# Fitting an antibody to the basic and greasy face of a DUF1508 domain

Lysine and arginine are awkward things to bind. Their tips want water or an opposite charge, while their long stems prefer nonpolar company. On the DUF1508 domain-containing protein from Rhodobacterales, they sit among aromatic and aliphatic side chains on strands and helices, so a binder has to negotiate charge and packing together.

Target sequence: MTKTPIYKFRLGLITATIWENDNFYSVDMTRSYKNSEGQWQNTTSYSHADLLNLAKCAERAENWIARKSNVS

Starting antibody Fv: VH: QVQLQESGPGLVKPSQTLSLTCTVSGYSITSGYDWNWIRQHPGKGLEWIGYITSGGLTNYNPSLKSRVTISRDTSKNQFSLKLSSVTAADTAVYYCARLEGEDGYWGQGTLVTVSS VL: DVVMTQSPLSLPVTLGQPASISCRSSQSDLKDDDKRLIEWFQQRPGQSPRLLIYGLSKRFSGVPDRFSGSGSGTDFTLKISRVEAEDVGVYYCYQSFQFPLTFGQGTKLEIK

Folding the sequences together gives this model.
């Protein structure tokens, strides 16, 4: 099974990636954070401060996929 | 449609605080996206200063972090930049912008000159 | 900081001819999905930058199809198939896959 990254966007510390699979789209979302050495890392654990951005990323991804799926 | 408009003094004296406001129309700054400040030095390229998110979280360029504050007034649908302790090196055109891909918009830009 | 290096910095082009602008990321292990955070902006003389290409290769609404974007590895390219007078300006590549967010130095396109 192959998936291709077709779009990616960032809201604050949250990055959303839209993947095209054979017959559906999938989305992953990660949060950027700075470790004790000052290096940026990613996690799938979200703090309270990130939840609104996470929700908006999900909404944005849904809107983008809906437009792509309704190419008529 | 969505419009962003910078406002503030065009002349600031060295060591003072540069203060700019971006007024957003056509979209609520609490409804999504990141609200950015970007500057362009004379004859040079673009430098990202920082943003405030729709949720109020800020993120700043490390090169400016000690001098930058970005804040917002949601009742006026505005977000603002304060840059402290300015020098002639801070002379630039300052833009406010929404940078999110296909939903991106830029203000017209405002020149701020730092001079005695 | 990720440095986005554009080449050339000055690009005189004959009207009607193609133009090509390169942008290279200093980040050597750039993942395929992170390339979708590459964008191109156009700044016409006396105007603000405007979005031209997003998601590596997708044209923003209203952008003529003579503009195209692509990339491989850490190298990204903006192409204009037939340069028109309205294309004069400065072109910037941009990345948002790593903080701080950074732009290339700009490429000034002129009609010779």
């Amino acid at each position: 099974m192959t998936k291709t990254p077709i779009y990616k966007f960032r809201l604050g510390l949250i990055t959303a990636t839209i993947w095209e699979n054979d017959n559906f789209y999938s989305v992953d979302m990660t949060r950027s954070y700075k470790n004790s050495e000052g290096q940026w890392q990613n996690t799938t654990s979200y703090s309270h401060a990130d939840l609104l951005n996470l929700a908006k990323c999900a909404e944005r991804a849904e809107n983008w996929i809906a437009r792509k799926s309704n190419v008529s | 449609q969505v419009q962003l408009q910078e406002s503030g003094p065009g002349l600031v004296k060295p060591s003072q605080t540069l203060s700019l406001t971006c007024t957003v129309s056509g979209y609520s700054i609490t409804s999504g996206y990141d609200w950015n400040w970007i500057r362009q030095h004379p004859g040079k390229g673009l430098e990202w200063i920082g943003y405030i998110t729709s949720g109020g979280l800020t993120n700043y360029n490390p090169s400016l972090k000690s001098r930058v504050t970005i804040s917002r007034d949601t009742s006026k649908n505005q977000f603002s930049l304060k840059l402290s302790s300015v020098t002639a090196a801070d002379t630039a055109v300052y833009y406010c912008a929404r940078l999110e891909g296909e939903d991106g918009y830029w203000g017209q830009g405002t020149l701020v000159t730092v001079s005695s | 900081d990720v440095v986005m290096t554009q080449s050339p910095l000055s690009l005189p082009v004959t009207l009607g001819q193609p133009a090509s602008i390169s942008c290279r990321s200093s980040q050597s292990d750039l993942k395929d999905d992170d390339k979708r955070l590459i964008e191109w902006f156009q700044q016409r003389p006396g105007q603000s930058p405007r979005l031209l290409i997003y998601g590596l290769s997708k044209r923003f609404s209203g952008v003529p199809d003579r503009f195209s974007g692509s990339g491989s590895g850490t190298d990204f390219t903006l192409k204009i198939s037939r340069v028109e007078a309205e294309d004069v300006g400065v072109y910037y590549c941009y990345q948002s896959f790593q903080f701080p967010l950074t732009f290339g130095q700009g490429t000034k396109l002129e009609i010779k």

All structures and binding outcomes here came from computation, not from measurement. H: and L: mark the antibody's heavy and light chains, target residues have no prefix, and numbering is sequential along each chain. Each variant was built on and compared with the current lead, initially the starting design.

## CDR-L1 and the first strand

L:D33Y ranked far lower than the start. The aspartate had paired with K8 and rested against P5 and W19. The tyrosine variant yielded no reliable pose, so a clash or the missing charge could only be suspected.

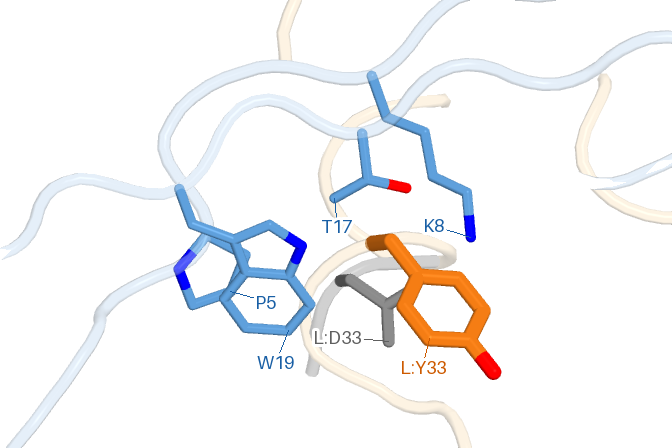
L:D33Y overlaid on the earlier pose near P5, K8, T17 and W19, with the old side chain gray, the new one orange and target residues blue. In every panel, a dashed line is a polar contact in that particular model; the description keeps to bonds found in a majority of the models.

With H:S31G/H:N59E/L:R36L, the modelled interface improved, and this variant became the current lead. The leucine gave up the arginine's hydrogen bond to the P5 backbone but lay along P5, I6, Y7 and K8, a plausible home for an uncharged side chain. H:G31 lost a backbone hydrogen bond to K56, and position H:59 only grazed L13 before and after. On the helix, R60 exchanged its salt bridge with H:D103 for one with H:E100 and gained a hydrogen bond to the H:G32 backbone. No single substitution could be credited.

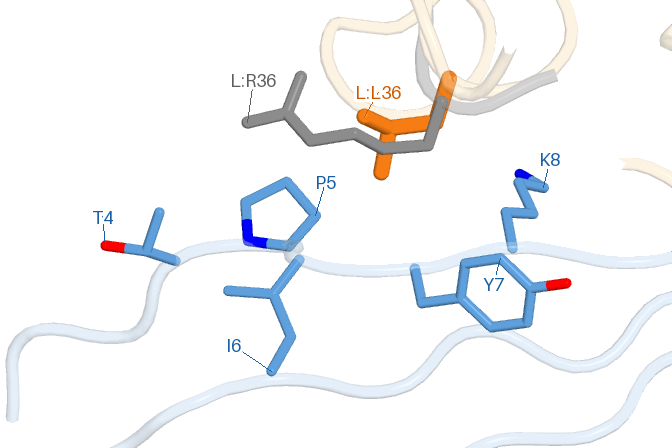
L:R36L beside target residues T4 through K8.

Tried on this new background, L:D33Y was predicted to destabilize the complex. Tyrosine still touched P5 and W19 but lost T17 and the K8 salt bridge, and R60 lost its links to H:G32 and H:E100. The bulky ring may have shifted the whole antibody.

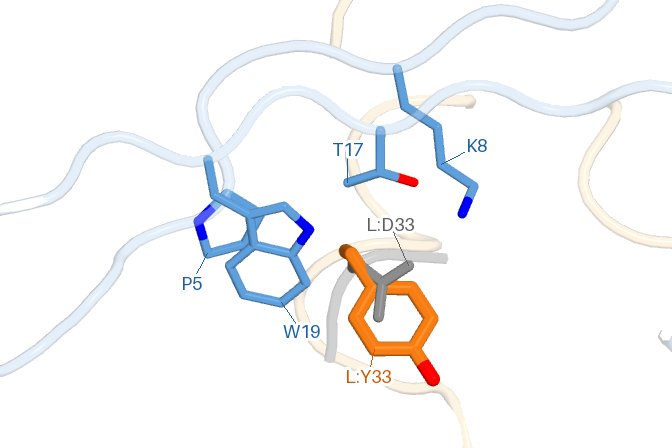
L:D33Y with P5, K8, T17 and W19.

## CDR-H2 and the light-chain framework

H:T53D ranked higher and was carried forward. Threonine had hardly reached G12 or N53, whereas aspartate settled against G12 and hydrogen-bonded to N53. The H:T30 backbone also picked up K56. A short carboxylate is a good acceptor for an asparagine amide, which probably contributed.

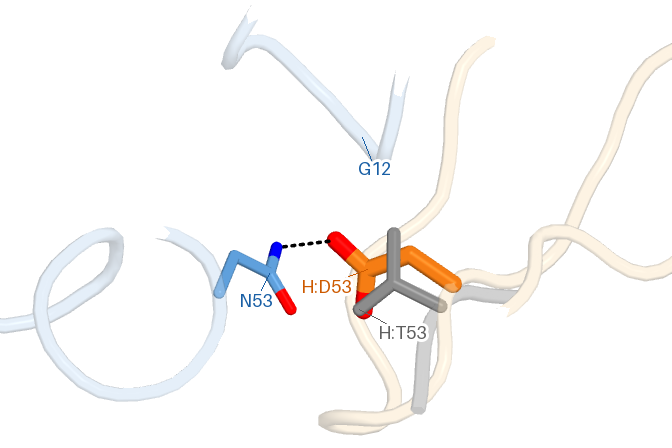
H:T53D with G12 and N53.

H:L57I left the ranking essentially unchanged and was not kept. Leucine had leaned on A49, while isoleucine made no lasting contact, suggesting that this small patch mattered little.

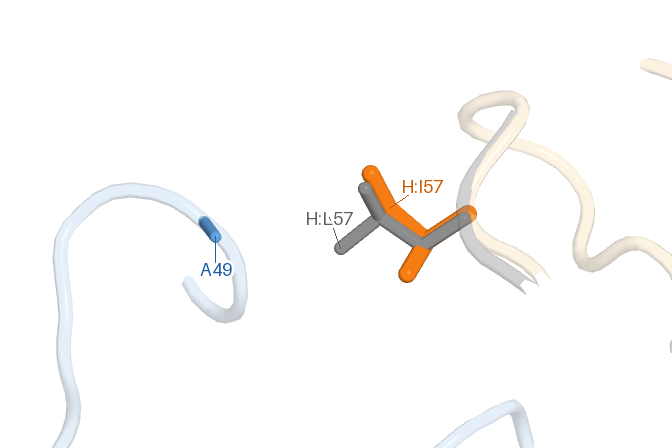
H:L57I near A49.

The framework substitution L:Y54R was predicted to be severely damaging. It replaced a ring that had packed against Y7 with a flexible cation facing an already basic target. No dependable pose emerged to distinguish lost packing from repulsion.

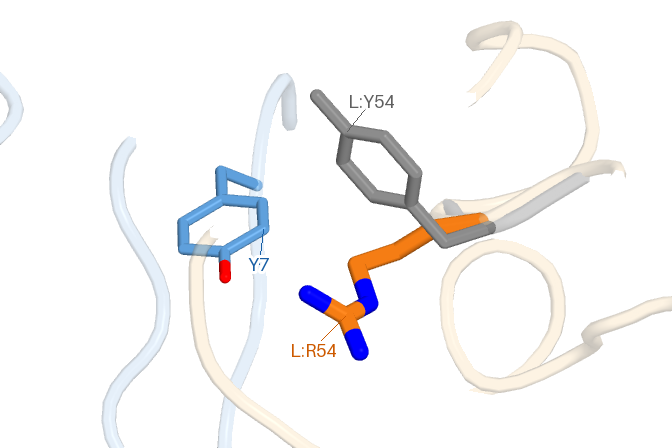
L:Y54R overlaid on the earlier pose beside Y7.

## The heavy chain between G12 and R60

H:E100Y was predicted to be tolerated, though it did not displace the lead. Glutamate had touched F9 and formed a salt bridge with R60. Tyrosine kept F9 and reached L11 instead, while several heavy-chain contacts with G12, K56 and R60 disappeared. The new nonpolar packing may have offset those losses.

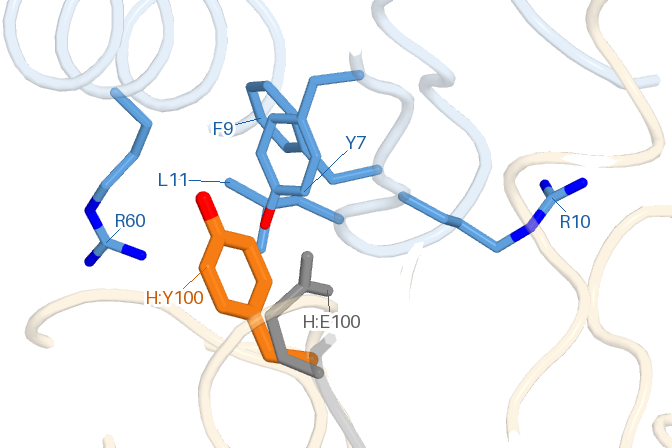
H:E100Y among Y7, F9, R10, L11 and R60.

The modelled interface deteriorated with H:D34P/H:D53T/H:G55E. Proline stayed against L11 but could not reproduce the aspartate's hydrogen bond to the G12 backbone. The restored threonine touched L11 in place of G12 and N53, and H:S54 lost its bond to N53 too. New packing of H:E55 on L52 and K56 apparently did not compensate, although blame could not be assigned to one substitution.

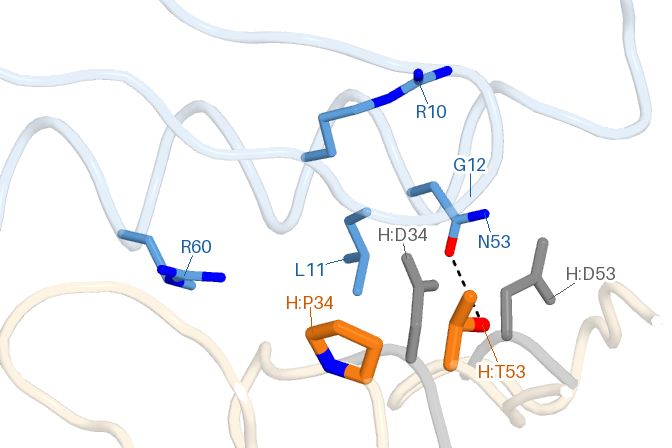
H:D34P and H:D53T with R10, L11, G12, N53 and R60.

H:E100R ranked far lower, and the complex could not be modelled with confidence. Reversing the charge of the salt-bridge partner of R60 probably created repulsion, and R10 lay nearby as well.

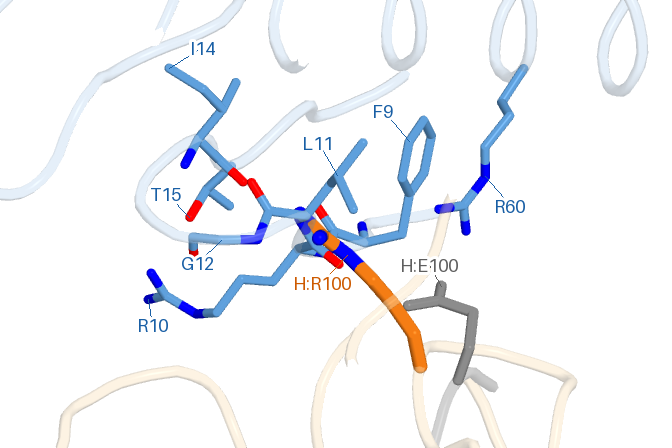
H:E100R overlaid on the earlier pose, with nearby residues including F9, R10, L11 and R60.

H:E100T made no appreciable difference to the ranking, and glutamate stayed. Threonine lost the F9 packing and the salt bridge, merely brushing R10 and R60. Together, the substitutions here suggested that avoiding a positive charge mattered more than supplying a negative one.

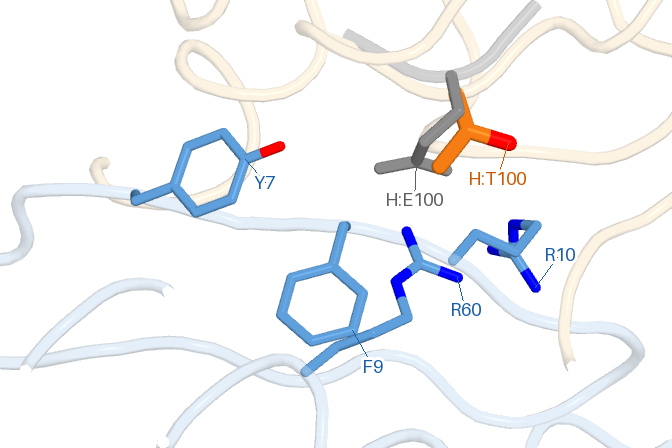
H:E100T with Y7, F9, R10 and R60.

H:D34E was predicted to destabilize the complex severely. Glutamate kept the L11 packing and the G12 hydrogen bond, and even added a salt bridge to R10. Elsewhere, however, H:G32 let go of R60, H:D53 of G12 and H:S54 of N53. The extra methylene seemed to push neighboring loops out of register, a cost invisible from that residue's own contacts.

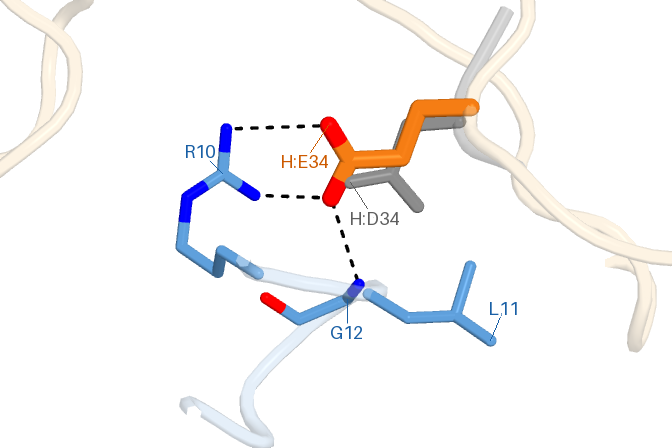
H:D34E with R10, L11 and G12.

## The central strand and its surroundings

L:L101F, in CDR-L3, was predicted to be advantageous and became the current lead. Leucine had made no consistent contact, but phenylalanine reached R10. An aromatic face suits both the stem and the flat cationic tip of arginine, which may explain the gain.

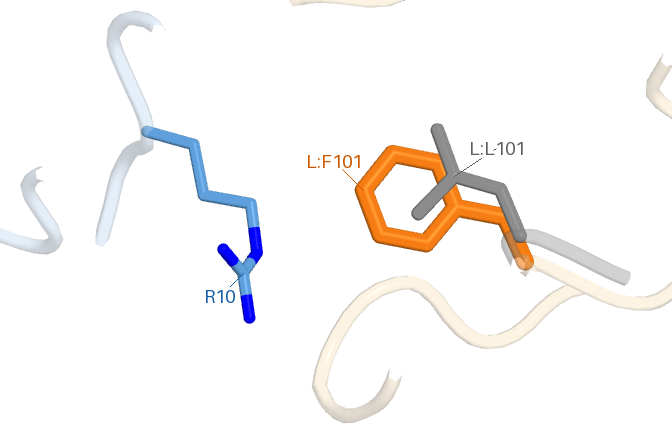
L:L101F beside R10.

With L:L36K, the design ranked far lower and had no trustworthy pose. Leucine had covered the stretch from P5 to K8, where a lysine's compact charge would probably be hard to accommodate. Charge alone was an incomplete explanation, since the starting arginine had fitted here, hydrogen-bonding to the backbone.

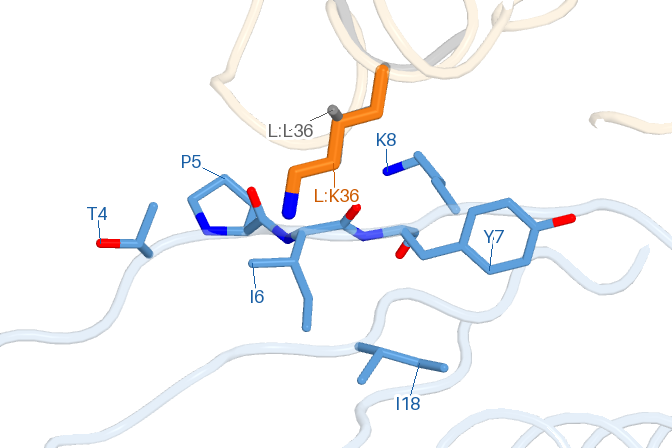
L:L36K overlaid on the earlier pose near T4 through K8 and I18.

L:D33E was predicted to be neutral and was not adopted. Glutamate retained P5 and W19 but lost T17 and the K8 salt bridge, and H:E100 packed less against R60. That bridge thus looked dispensable, and tyrosine's earlier trouble more likely reflected its bulk or the loss of negative charge altogether.

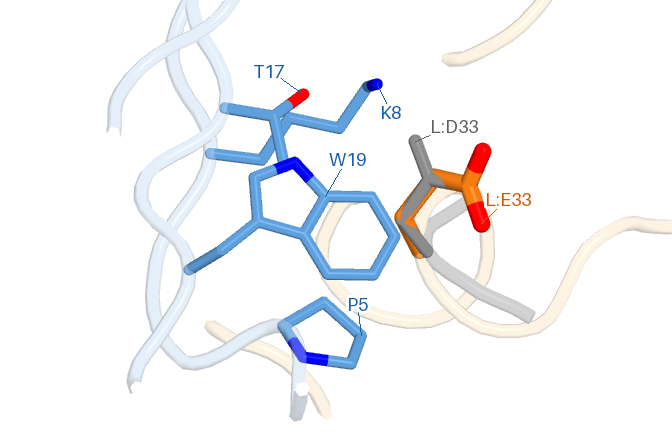
L:D33E with P5, K8, T17 and W19.

H:D34Y was predicted to be highly damaging, and no convincing pose was found. Aspartate had fitted against L11 while bonding to the G12 backbone. As with glutamate, a larger side chain probably lacked room.

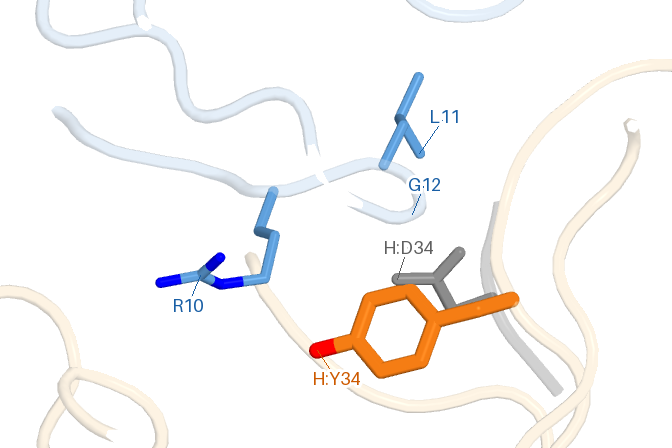
H:D34Y overlaid on the earlier pose near R10, L11 and G12.

## Around W40 and the neighboring strands

L:F99K ranked lower. Phenylalanine had spanned R10, L13 and W40, and lysine held only W40. H:E100 gained a salt bridge to R10 while losing packing on R60. A slender cation was probably a poor replacement for a broad ring next to an arginine.

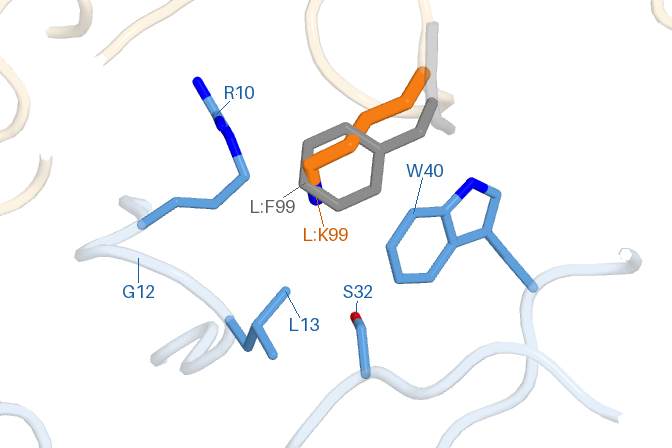
L:F99K with R10, G12, L13, S32 and W40.

The modelled interface also deteriorated with H:E59W. Glutamate had by now come to rest on W40, and tryptophan kept that contact and added L13. The contacts did not explain the decline, though giving up an acid near a basic target may have played a part.

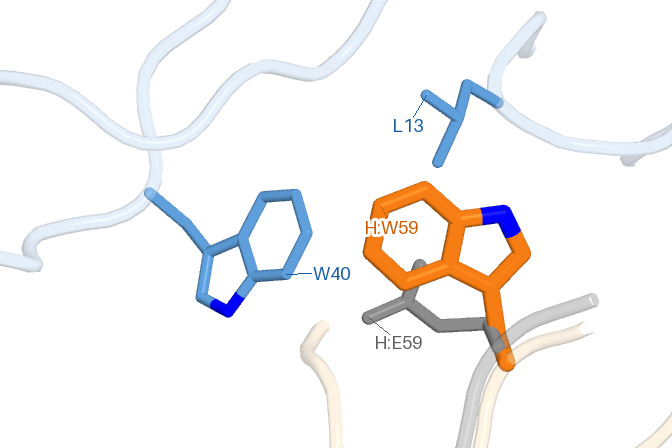
H:E59W with L13 and W40.

L:D34W ranked about level with the lead and was not retained. It traded a salt bridge to K8 for packing on K8, T15 and N42, and L:D33 also packed against K8. Covering the lysine appeared roughly as useful as pairing with its charge.

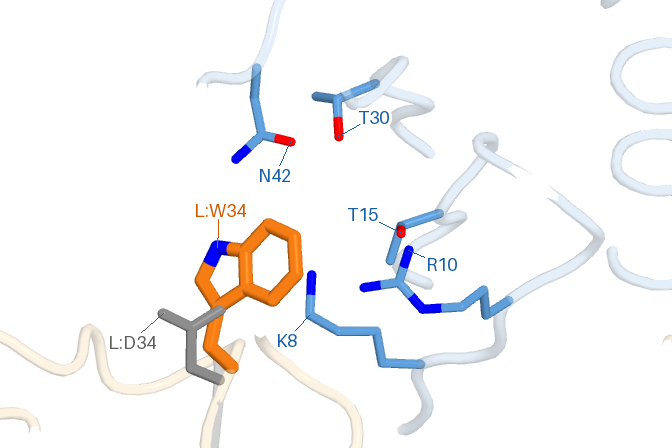
L:D34W with K8, R10, T15, T30 and N42.

## What the target wants

The best design overall carried H:S31G/H:T53D/H:N59E/L:R36L/L:L101F. It ranked far higher than the start, with a confidently predicted interface.

Final sequence: VH: QVQLQESGPGLVKPSQTLSLTCTVSGYSITGGYDWNWIRQHPGKGLEWIGYIDSGGLTEYNPSLKSRVTISRDTSKNQFSLKLSSVTAADTAVYYCARLEGEDGYWGQGTLVTVSS VL: DVVMTQSPLSLPVTLGQPASISCRSSQSDLKDDDKLLIEWFQQRPGQSPRLLIYGLSKRFSGVPDRFSGSGSGTDFTLKISRVEAEDVGVYYCYQSFQFPFTFGQGTKLEIK

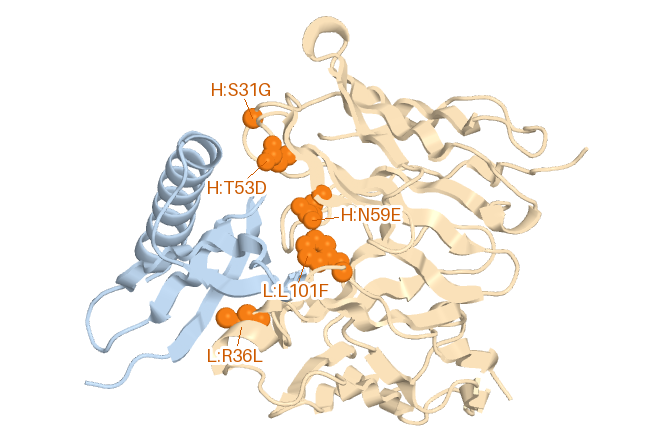
The final complex, with the target pale blue, the binder pale orange and side chains that differ from the start as orange spheres.

The predictions favored short acids around the G12 loop and N53. Aspartate at H:34 bonded to the backbone, and aspartate at H:53 reached the asparagine. Aromatic rings were preferred at L:99 and L:101, against R10 and its neighbors, and at L:54, against Y7. Leucine suited L:36 along the first strand, although its benefit was never isolated.

Acids at L:33, L:34, H:100 and the untested H:102 met K8, R60 and R67, but the salt bridges that were probed proved individually expendable in the models. L:33 accepted either acid, L:34 accepted tryptophan, and H:100 accepted neutral residues.

The predictions argued against introducing lysine at L:36 or L:99, arginine at L:54 or H:100, anything longer than aspartate at H:34, and large rings at L:33 or H:59. Added contacts were favored only sometimes, and a new salt bridge was a poor bargain when the surrounding hydrogen bonds were lost.